A phenylalanine on a helix, near an exposed β-strand, marks the binding site on this target, an EthD family protein from Arcobacteraceae. The binder is a helical minibinder of 91 residues. All structures and binding effects here are predicted by computer, not measured in a laboratory.

Target: MINVSVMYPNSADVKFNKEYYCNKHIPLISQLLGDAIKDIQVSFGLVGASIDEAPAFIAMVFMTFDSIEAFQTAFGPHAQRLVNDIPNYTNAQAQIQISEIASK

Starting binder: SKEKKKIDKALESIDEMMENFFKDFKEKYGDGGEEFKKVMKELKEMFKERAENKDPEEKKYIIAQFFLMNIQLYMEFLRIYQKKKKEKEKQ

Here is the predicted structure of the unmutated complex.
């Protein structure tokens, strides 16, 4: 199984609408990608690792797919719509990574 | 050939995604759509060359990288052109 991670970097000028993200964007992802998503976890940064340090990422989502190809097949047809929704909740530049899930 | 079918399906998904990006960008920004299309075509040719004569596992990762780069470039071009449109409206 693989993980697709989307991280939104924190910065002095960042804006992130958590309500829209959780109540509109995430449900849209689930609606469009359906059963291809095996698990999804959204988190919001609280603190950095030093005194008074802001978190490096204001928001992160981790999505589980059976394979890279499952992700590509499910996401590709809807990529345009999902990318165009980003300005409705953030001005951050999303960072995307595909990772292998290692389990115990 | 099960691996070849997976690769072919991934490439078709990328082509469909790119076509949707081209249509959207051209609708929103006109001439910017041609610049974006040119950059995406050049990227596609580079990745075709990189994938040449690679085994199926290597091709899978090269194609996955191409897929992510298409999405990232689309986001970057949208941001650049939204900024240009906003600056033009101030004049």

Residues belong to the binder unless marked as the target's. Each mutant is compared with the parent sequence, the best design so far.

## Mutant 1

Problem: Met75, in helix 3, packs on target Val83 and Ala94. Ala10 and Glu76 graze the target, and Asn53 makes no steady contact. What follows from Ala10 to Gln, Asn53 to Gly, Met75 to Gln and Glu76 to Lys?

Solution: Predicted affinity increases, and this becomes the parent sequence. Gln75 hydrogen-bonds to target Gln93 and the backbone of target Ala92 and Ala94, while binder Gln72 gains a bond to target Ile96's backbone. Satisfying exposed backbone probably helps, though no change is isolated.

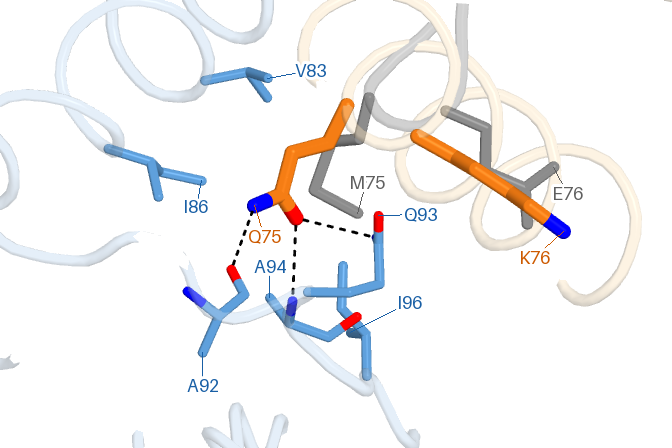
Met75 to Gln and Glu76 to Lys near target Ala92 to Ala94, with old side chains gray, new ones orange and target residues blue. In every panel, a dashed line is a polar contact in that particular model; the text follows the consensus of the predictions, so the two can differ.

## Mutant 2

Problem: Leu68 packs on target Ile96 and Ile98, and Gln75 bonds to target backbone. What do Leu68 to Tyr and Gln75 to Ile do?

Solution: Predicted affinity decreases sharply. Tyr68 bonds to target Ile96 but leaves Ile98. Ile75 keeps only target Val83, and its missing hydrogen bonds probably matter.

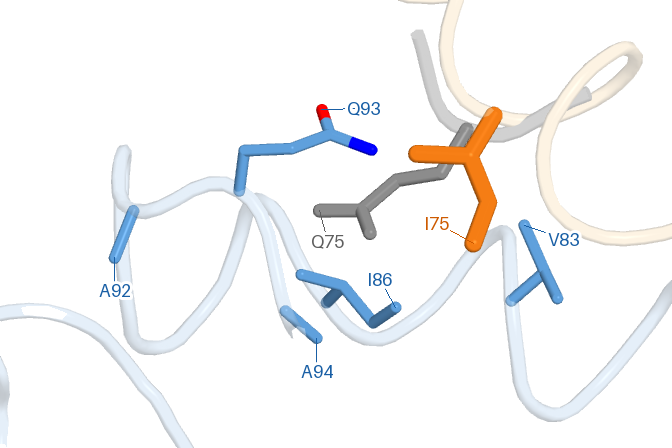
Gln75 to Ile near target Val83 and Ala92 to Ala94.

## Mutant 3

Problem: Gln10 lies against target Glu69 and Gln72, and Arg79 against target Asn91 to Gln93. How do Gln10 to Leu and Arg79 to Gln fare?

Solution: Predicted affinity holds steady, and the parent sequence stays. Leu10 packs similarly and Gln79 still bonds to target Asn91's backbone, so arginine's charge seems dispensable.

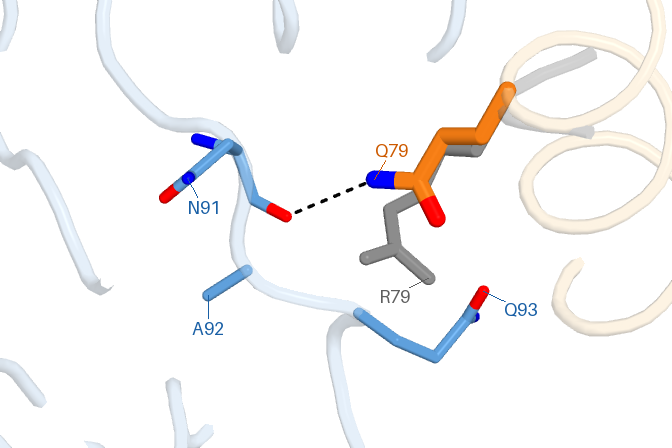
Arg79 to Gln beside target Asn91 to Gln93.

## Mutant 4

Problem: Tyr74 meets target Gln80, Val83 and Asn84, Gln75 and Lys76 bond to target Gln93, and Ile63 grazes target Gln72. What about Ile63 to Leu, Tyr74 to Arg, Gln75 to Leu and Lys76 to Val?

Solution: There is a large decrease in predicted affinity. Positions 74 to 76 lose their hydrogen bonds, which the remaining packing apparently cannot replace.

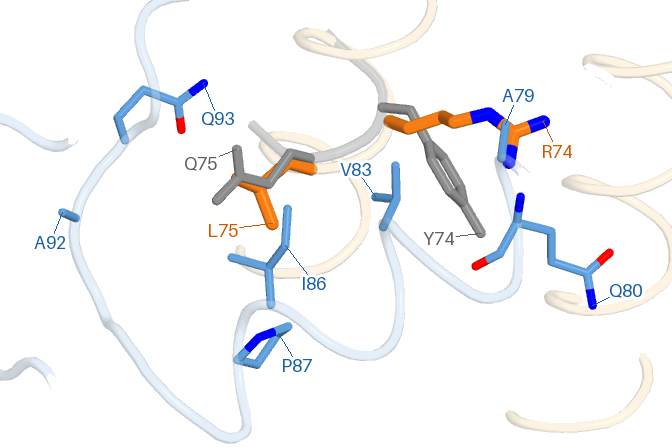
Gln75 to Leu and Tyr74 to Arg around target Val83.

## Mutant 5

Problem: Asp24 bonds to target Gln80 and Asn84, Lys60 touches target Glu69, and Gln75 and Arg79 hold the target's loop. What comes of Asp24 to Ser, Lys60 to His, Gln75 to Tyr and Arg79 to Tyr?

Solution: Predicted affinity decreases steeply. Ser24 and His60 both make hydrogen bonds, but Tyr75 keeps only the one to target Ala92, and Tyr79 hardly touches. The rings may fit this loop poorly.

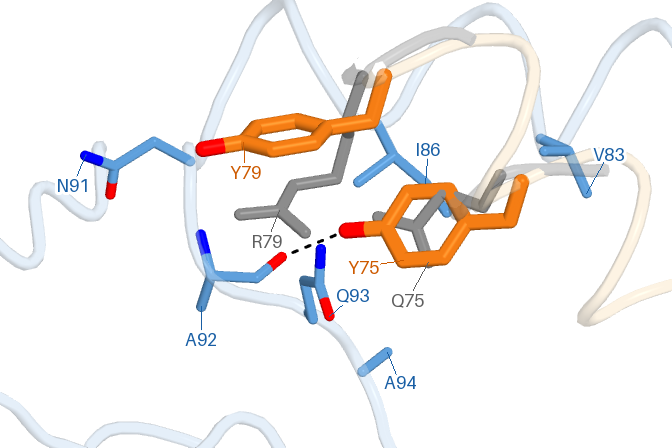
Gln75 to Tyr and Arg79 to Tyr along target Asn91 to Ala94.

## Mutant 6

Problem: Gln10 rests on target Glu69 and Gln72, while binder Gln72 bonds to target Gln93 and Ile96. What do Gln10 to Arg and Gln72 to Asn do?

Solution: Predicted affinity decreases. Arg10 adds bonds to target Gln72, but Asn72 barely reaches the strand, and Leu68 and Ile71 lose target Ile96. Weaker strand contact is the likelier cause.

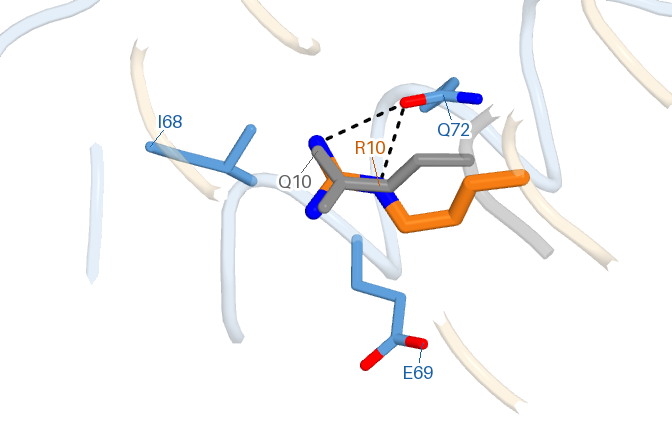
Gln10 to Arg near target Glu69 and Gln72.

## Mutant 7

Problem: Phe67 covers target Phe71, Gln72, Phe75 and Gly76, and Ile71 meets target Phe75 and Ile96. How do Phe67 to Asn and Ile71 to Leu fare?

Solution: Predicted affinity decreases greatly. Leu71 keeps both partners, but Asn67 reaches only target Gln72, suggesting that the lost aromatic packing matters.

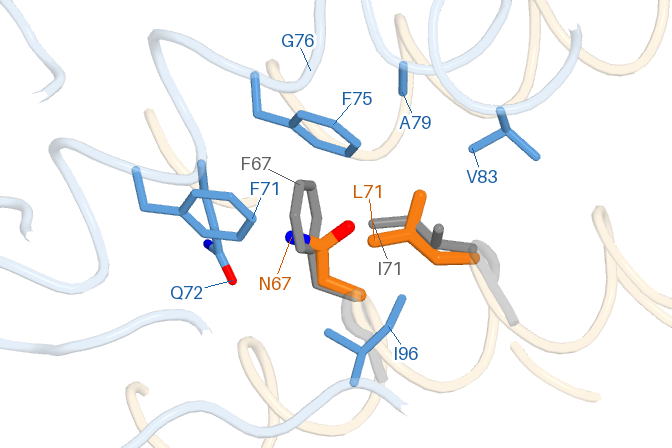
Phe67 to Asn and Ile71 to Leu facing target Phe71 and Phe75.

## Mutant 8

Problem: Phe21 packs on target Ala79 and Gln80, Gln82 grazes target Pro87, and Gly32 and Glu49 lack steady contacts. What about Phe21 to Met, Gly32 to Ile, Glu49 to Lys and Gln82 to Lys?

Solution: Predicted affinity decreases. Met21 keeps its partners and Lys82 packs on target Pro87, but Gln10 and Met17 lose contacts. Helix 1 may sit less snugly.

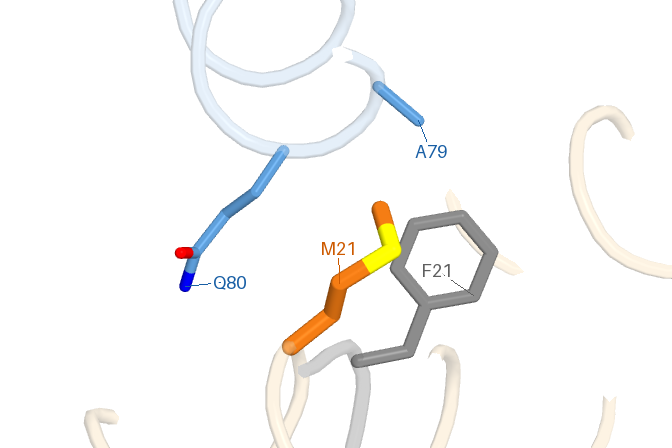
Phe21 to Met beside target Ala79 and Gln80.

## Mutant 9

Problem: Gln10 touches target Glu69 and Gln72, and Phe67 meets both target phenylalanines. What follows from Gln10 to Asp and Phe67 to Arg?

Solution: Predicted affinity decreases drastically, and no reliable binding arrangement emerges. A charge on the aromatic patch and an acid near target Glu69 are both plausible causes.

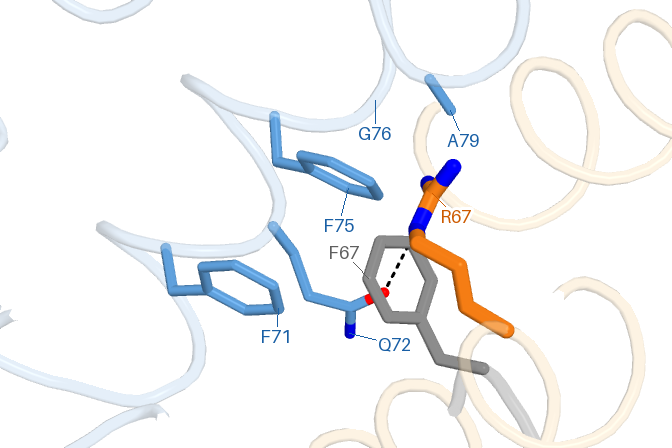
Phe67 to Arg, with target Phe71 and Phe75.

## Mutant 10

Problem: Leu68 and Gln72 both pack on target Ile96, and the glutamine also bonds to its backbone. What do Leu68 to Val and Gln72 to Val do?

Solution: Predicted affinity is about unchanged, so neither is kept. Both valines preserve the packing, and Val72's backbone still bonds to target Gln93. The lost bond to target Ile96 appears expendable when packing survives.

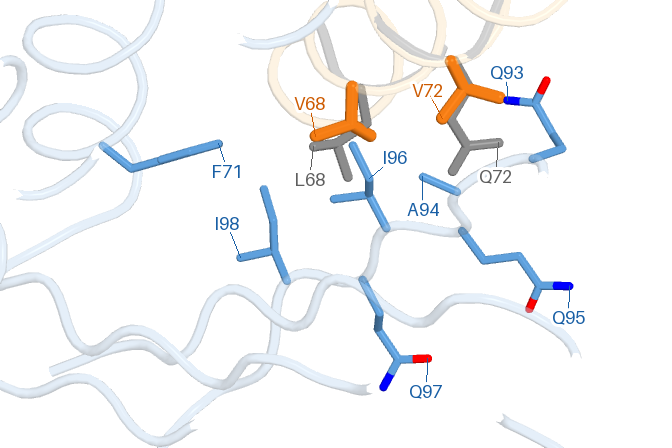
Gln72 to Val and Leu68 to Val along target Ile96 to Ile98.

## Mutant 11

Problem: Gln10 and Lys60 touch target Glu69, Tyr61 covers target Ile68, and Lys76's backbone bonds to target Gln93. What about Gln10 to Phe, Lys60 to Ile, Tyr61 to Arg and Lys76 to Pro?

Solution: The decrease in predicted affinity is large. Ile60 reaches target Ile68, but Arg61 loses it and Pro76 loses the backbone bond. Proline may also distort helix 3.

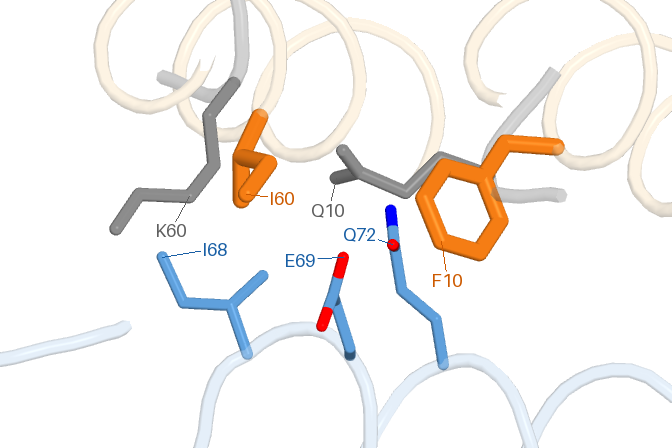
Gln10 to Phe and Lys60 to Ile near target Ile68 and Glu69.

## Mutant 12

Problem: Lys6 grazes target Glu69, and Leu78 grazes target Val83 and Asn84. How do Lys6 to Asp and Leu78 to Glu fare?

Solution: Predicted affinity decreases, although Lys60 gains a salt bridge. Asp6 sits near the like-charged target Glu69, and Arg79 loses its packing. Either change could be responsible.

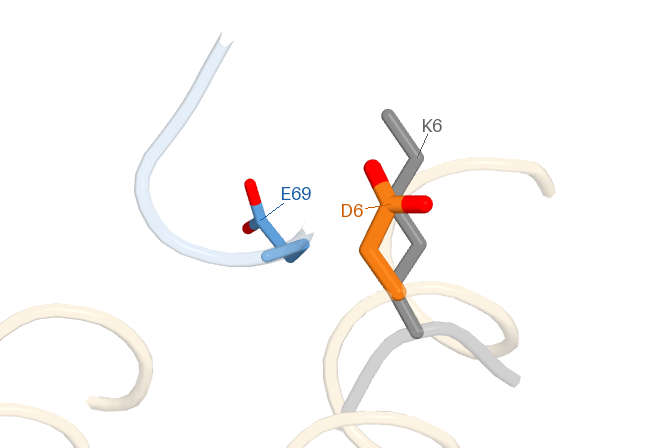
Lys6 to Asp beside target Glu69.

## Mutant 13

Problem: Phe21 packs on target Ala79 and Gln80, Ile63 and Ala64 touch lightly, and Met18 has no steady contact. What comes of Met18 to Gln, Phe21 to Met, Ile63 to Leu and Ala64 to Gly?

Solution: Predicted affinity decreases. Met21 only brushes target Ala79, and bonds to target Gln93 and Ile96 disappear. Glycine may also loosen helix 3.

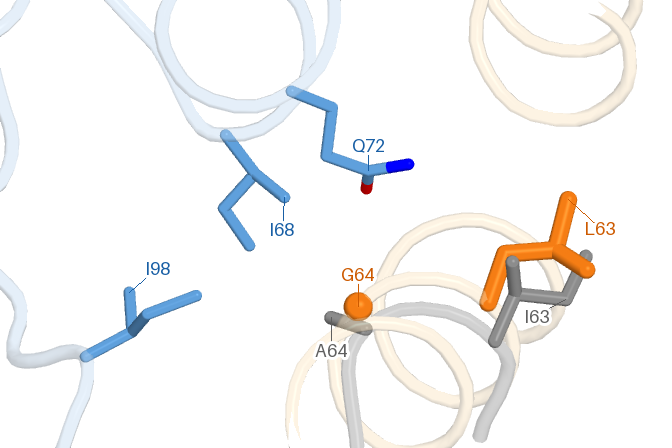
Ala64 to Gly and Ile63 to Leu near target Ile68 and Gln72.

## Mutant 14

Problem: Ser13 grazes target Gln72, and Phe66 makes no steady contact. What do Ser13 to Ala and Phe66 to Gln do?

Solution: Predicted affinity increases, and both changes enter the parent sequence. Ala13 packs on target Gln72, Glu16 on target Pro77, and Ala64 on target Ile68. Helix-favoring alanine may seat helix 1 better, though Gln66 could contribute indirectly.

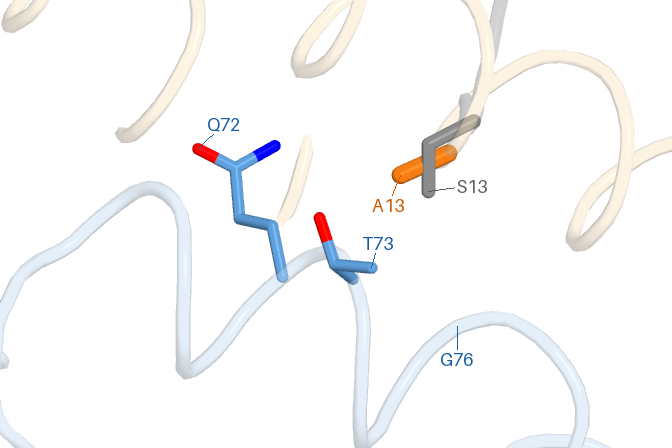
Ser13 to Ala facing target Gln72, Thr73 and Gly76.

## Mutant 15

Problem: Tyr61 packs on target Ile68, and Ile63 grazes target Gln72. What follows from Tyr61 to Leu and Ile63 to Asn?

Solution: Predicted affinity decreases sharply. Asn63 bonds to target Gln72, but Leu61 scarcely reaches target Ile68, and Asp24 loses target Gln80. The ring may help position the binder.

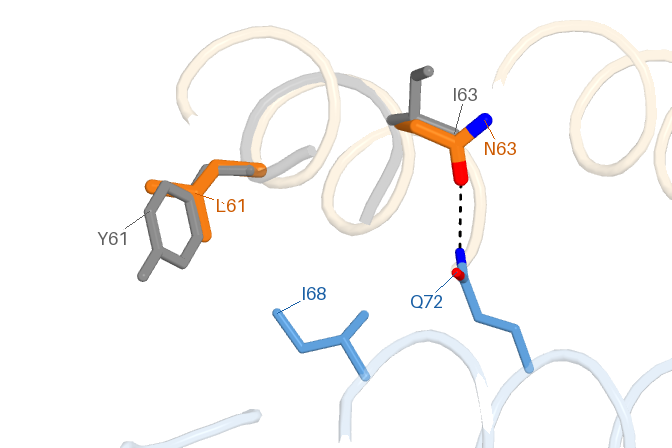
Tyr61 to Leu and Ile63 to Asn near target Ile68 and Gln72.

## Mutant 16

Problem: Lys6 now packs on target Glu69, and Ile63 grazes target Gln72. What about Lys6 to Glu and Ile63 to Asn?

Solution: Predicted affinity barely moves, and the parent sequence stays. Glu6 lies near target Glu69, so like charge seems tolerable here. Asn63 touches only lightly, and its acceptance points to Leu61 as mutant 15's problem.

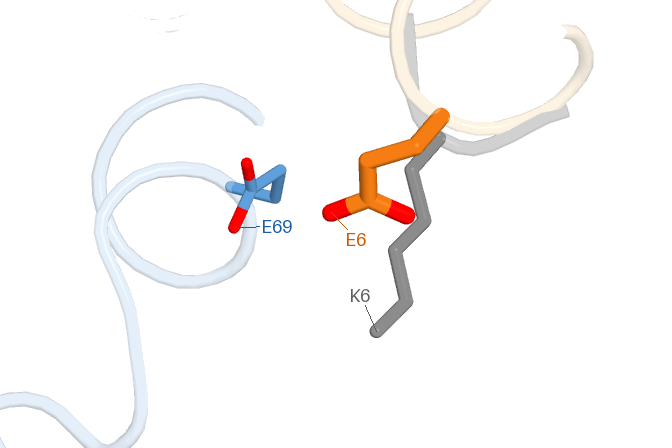
Lys6 to Glu beside target Glu69.

## Mutant 17

Problem: Lys6, Gln10, Phe21 and Ala64 touch target Glu69, Gln72, Ala79 and Ile68, respectively. How do Lys6 to Arg, Gln10 to Arg, Phe21 to Leu and Ala64 to Arg fare?

Solution: Predicted affinity decreases severely, and the binder finds no dependable placement. Arginine may be too bulky at 64, but no contacts are available to confirm this.

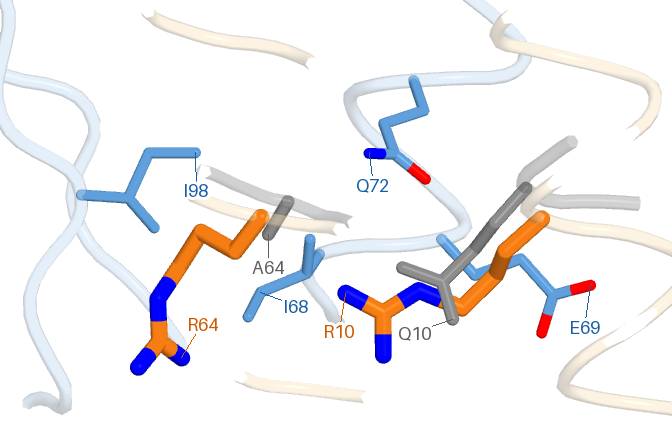
Gln10 to Arg and Ala64 to Arg, with target Ile68, Glu69 and Gln72.

## Mutant 18

Problem: Ile63 grazes target Gln72, and Phe67 packs on target Phe71 and Phe75. What do Ile63 to Leu and Phe67 to Gln do?

Solution: Predicted affinity decreases. Both new residues bond to target Gln72, but Gln67 leaves the phenylalanines. Polar bonds again seem a poor substitute for the ring.

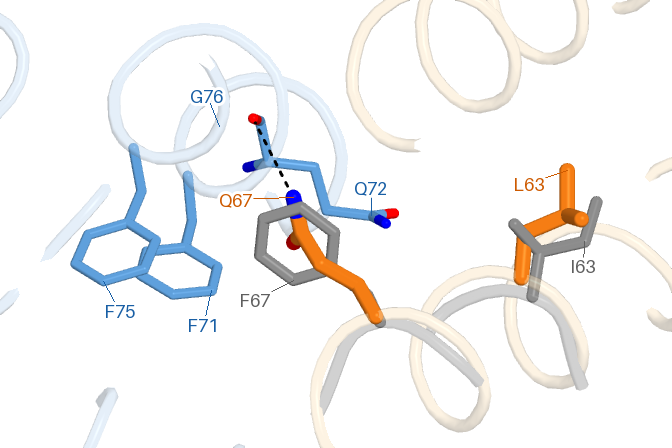
Phe67 to Gln and Ile63 to Leu near target Phe71, Gln72 and Phe75.

## Mutant 19

Problem: Ala13 packs on target Gln72, and Glu16 on target Pro77. What comes of Ala13 to Tyr and Glu16 to Tyr?

Solution: Predicted affinity decreases. Tyr13 shifts to target Thr73 and Tyr16 barely meets target Pro77, perhaps because the space is too tight for rings.

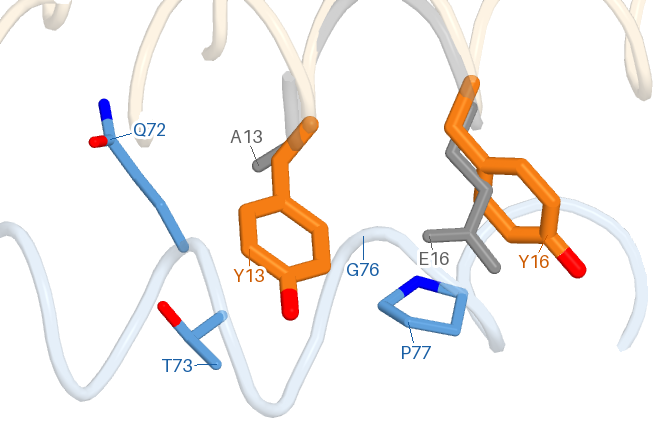
Ala13 to Tyr and Glu16 to Tyr near target Thr73 and Pro77.

## What this target wants

The best design is mutant 14, which also carries mutant 1's changes: SKEKKKIDKQLEAIDEMMENFFKDFKEKYGDGGEEFKKVMKELKEMFKERAEGKDPEEKKYIIAQQFLMNIQLYQKFLRIYQKKKKEKEKQ

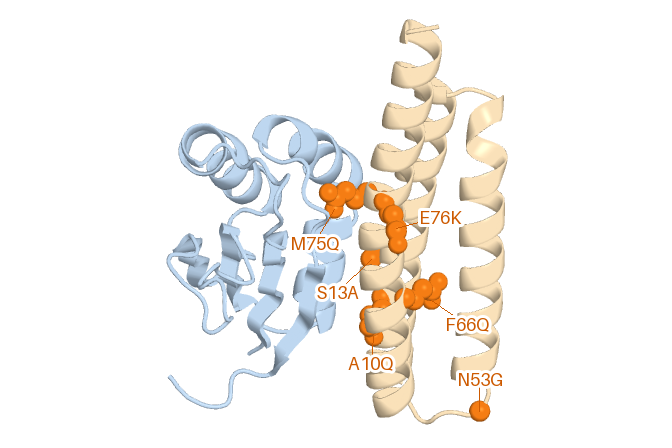
The final complex, with the target pale blue, the binder pale orange and changed side chains as orange spheres.

The predictions favor a nonpolar center: Phe67 on the target's phenylalanines, aliphatic residues at 68 and 71 against target Ile96, and Tyr61 over target Ile68. Beside it, they favor Gln75 bonding to exposed target backbone, and glutamine or valine at 72 to keep contact with the strand. Phe21, Asp24 and Tyr74 hold the target's helix around Gln80, and alanine suits 13 and 64.

Positions 6 and 63 appear more forgiving. The predictions disfavor polar residues at 67, hydrophobic or aromatic replacements for Gln75, bulk at 13 or 64, and proline or glycine within helix 3, though each was tested only alongside other changes.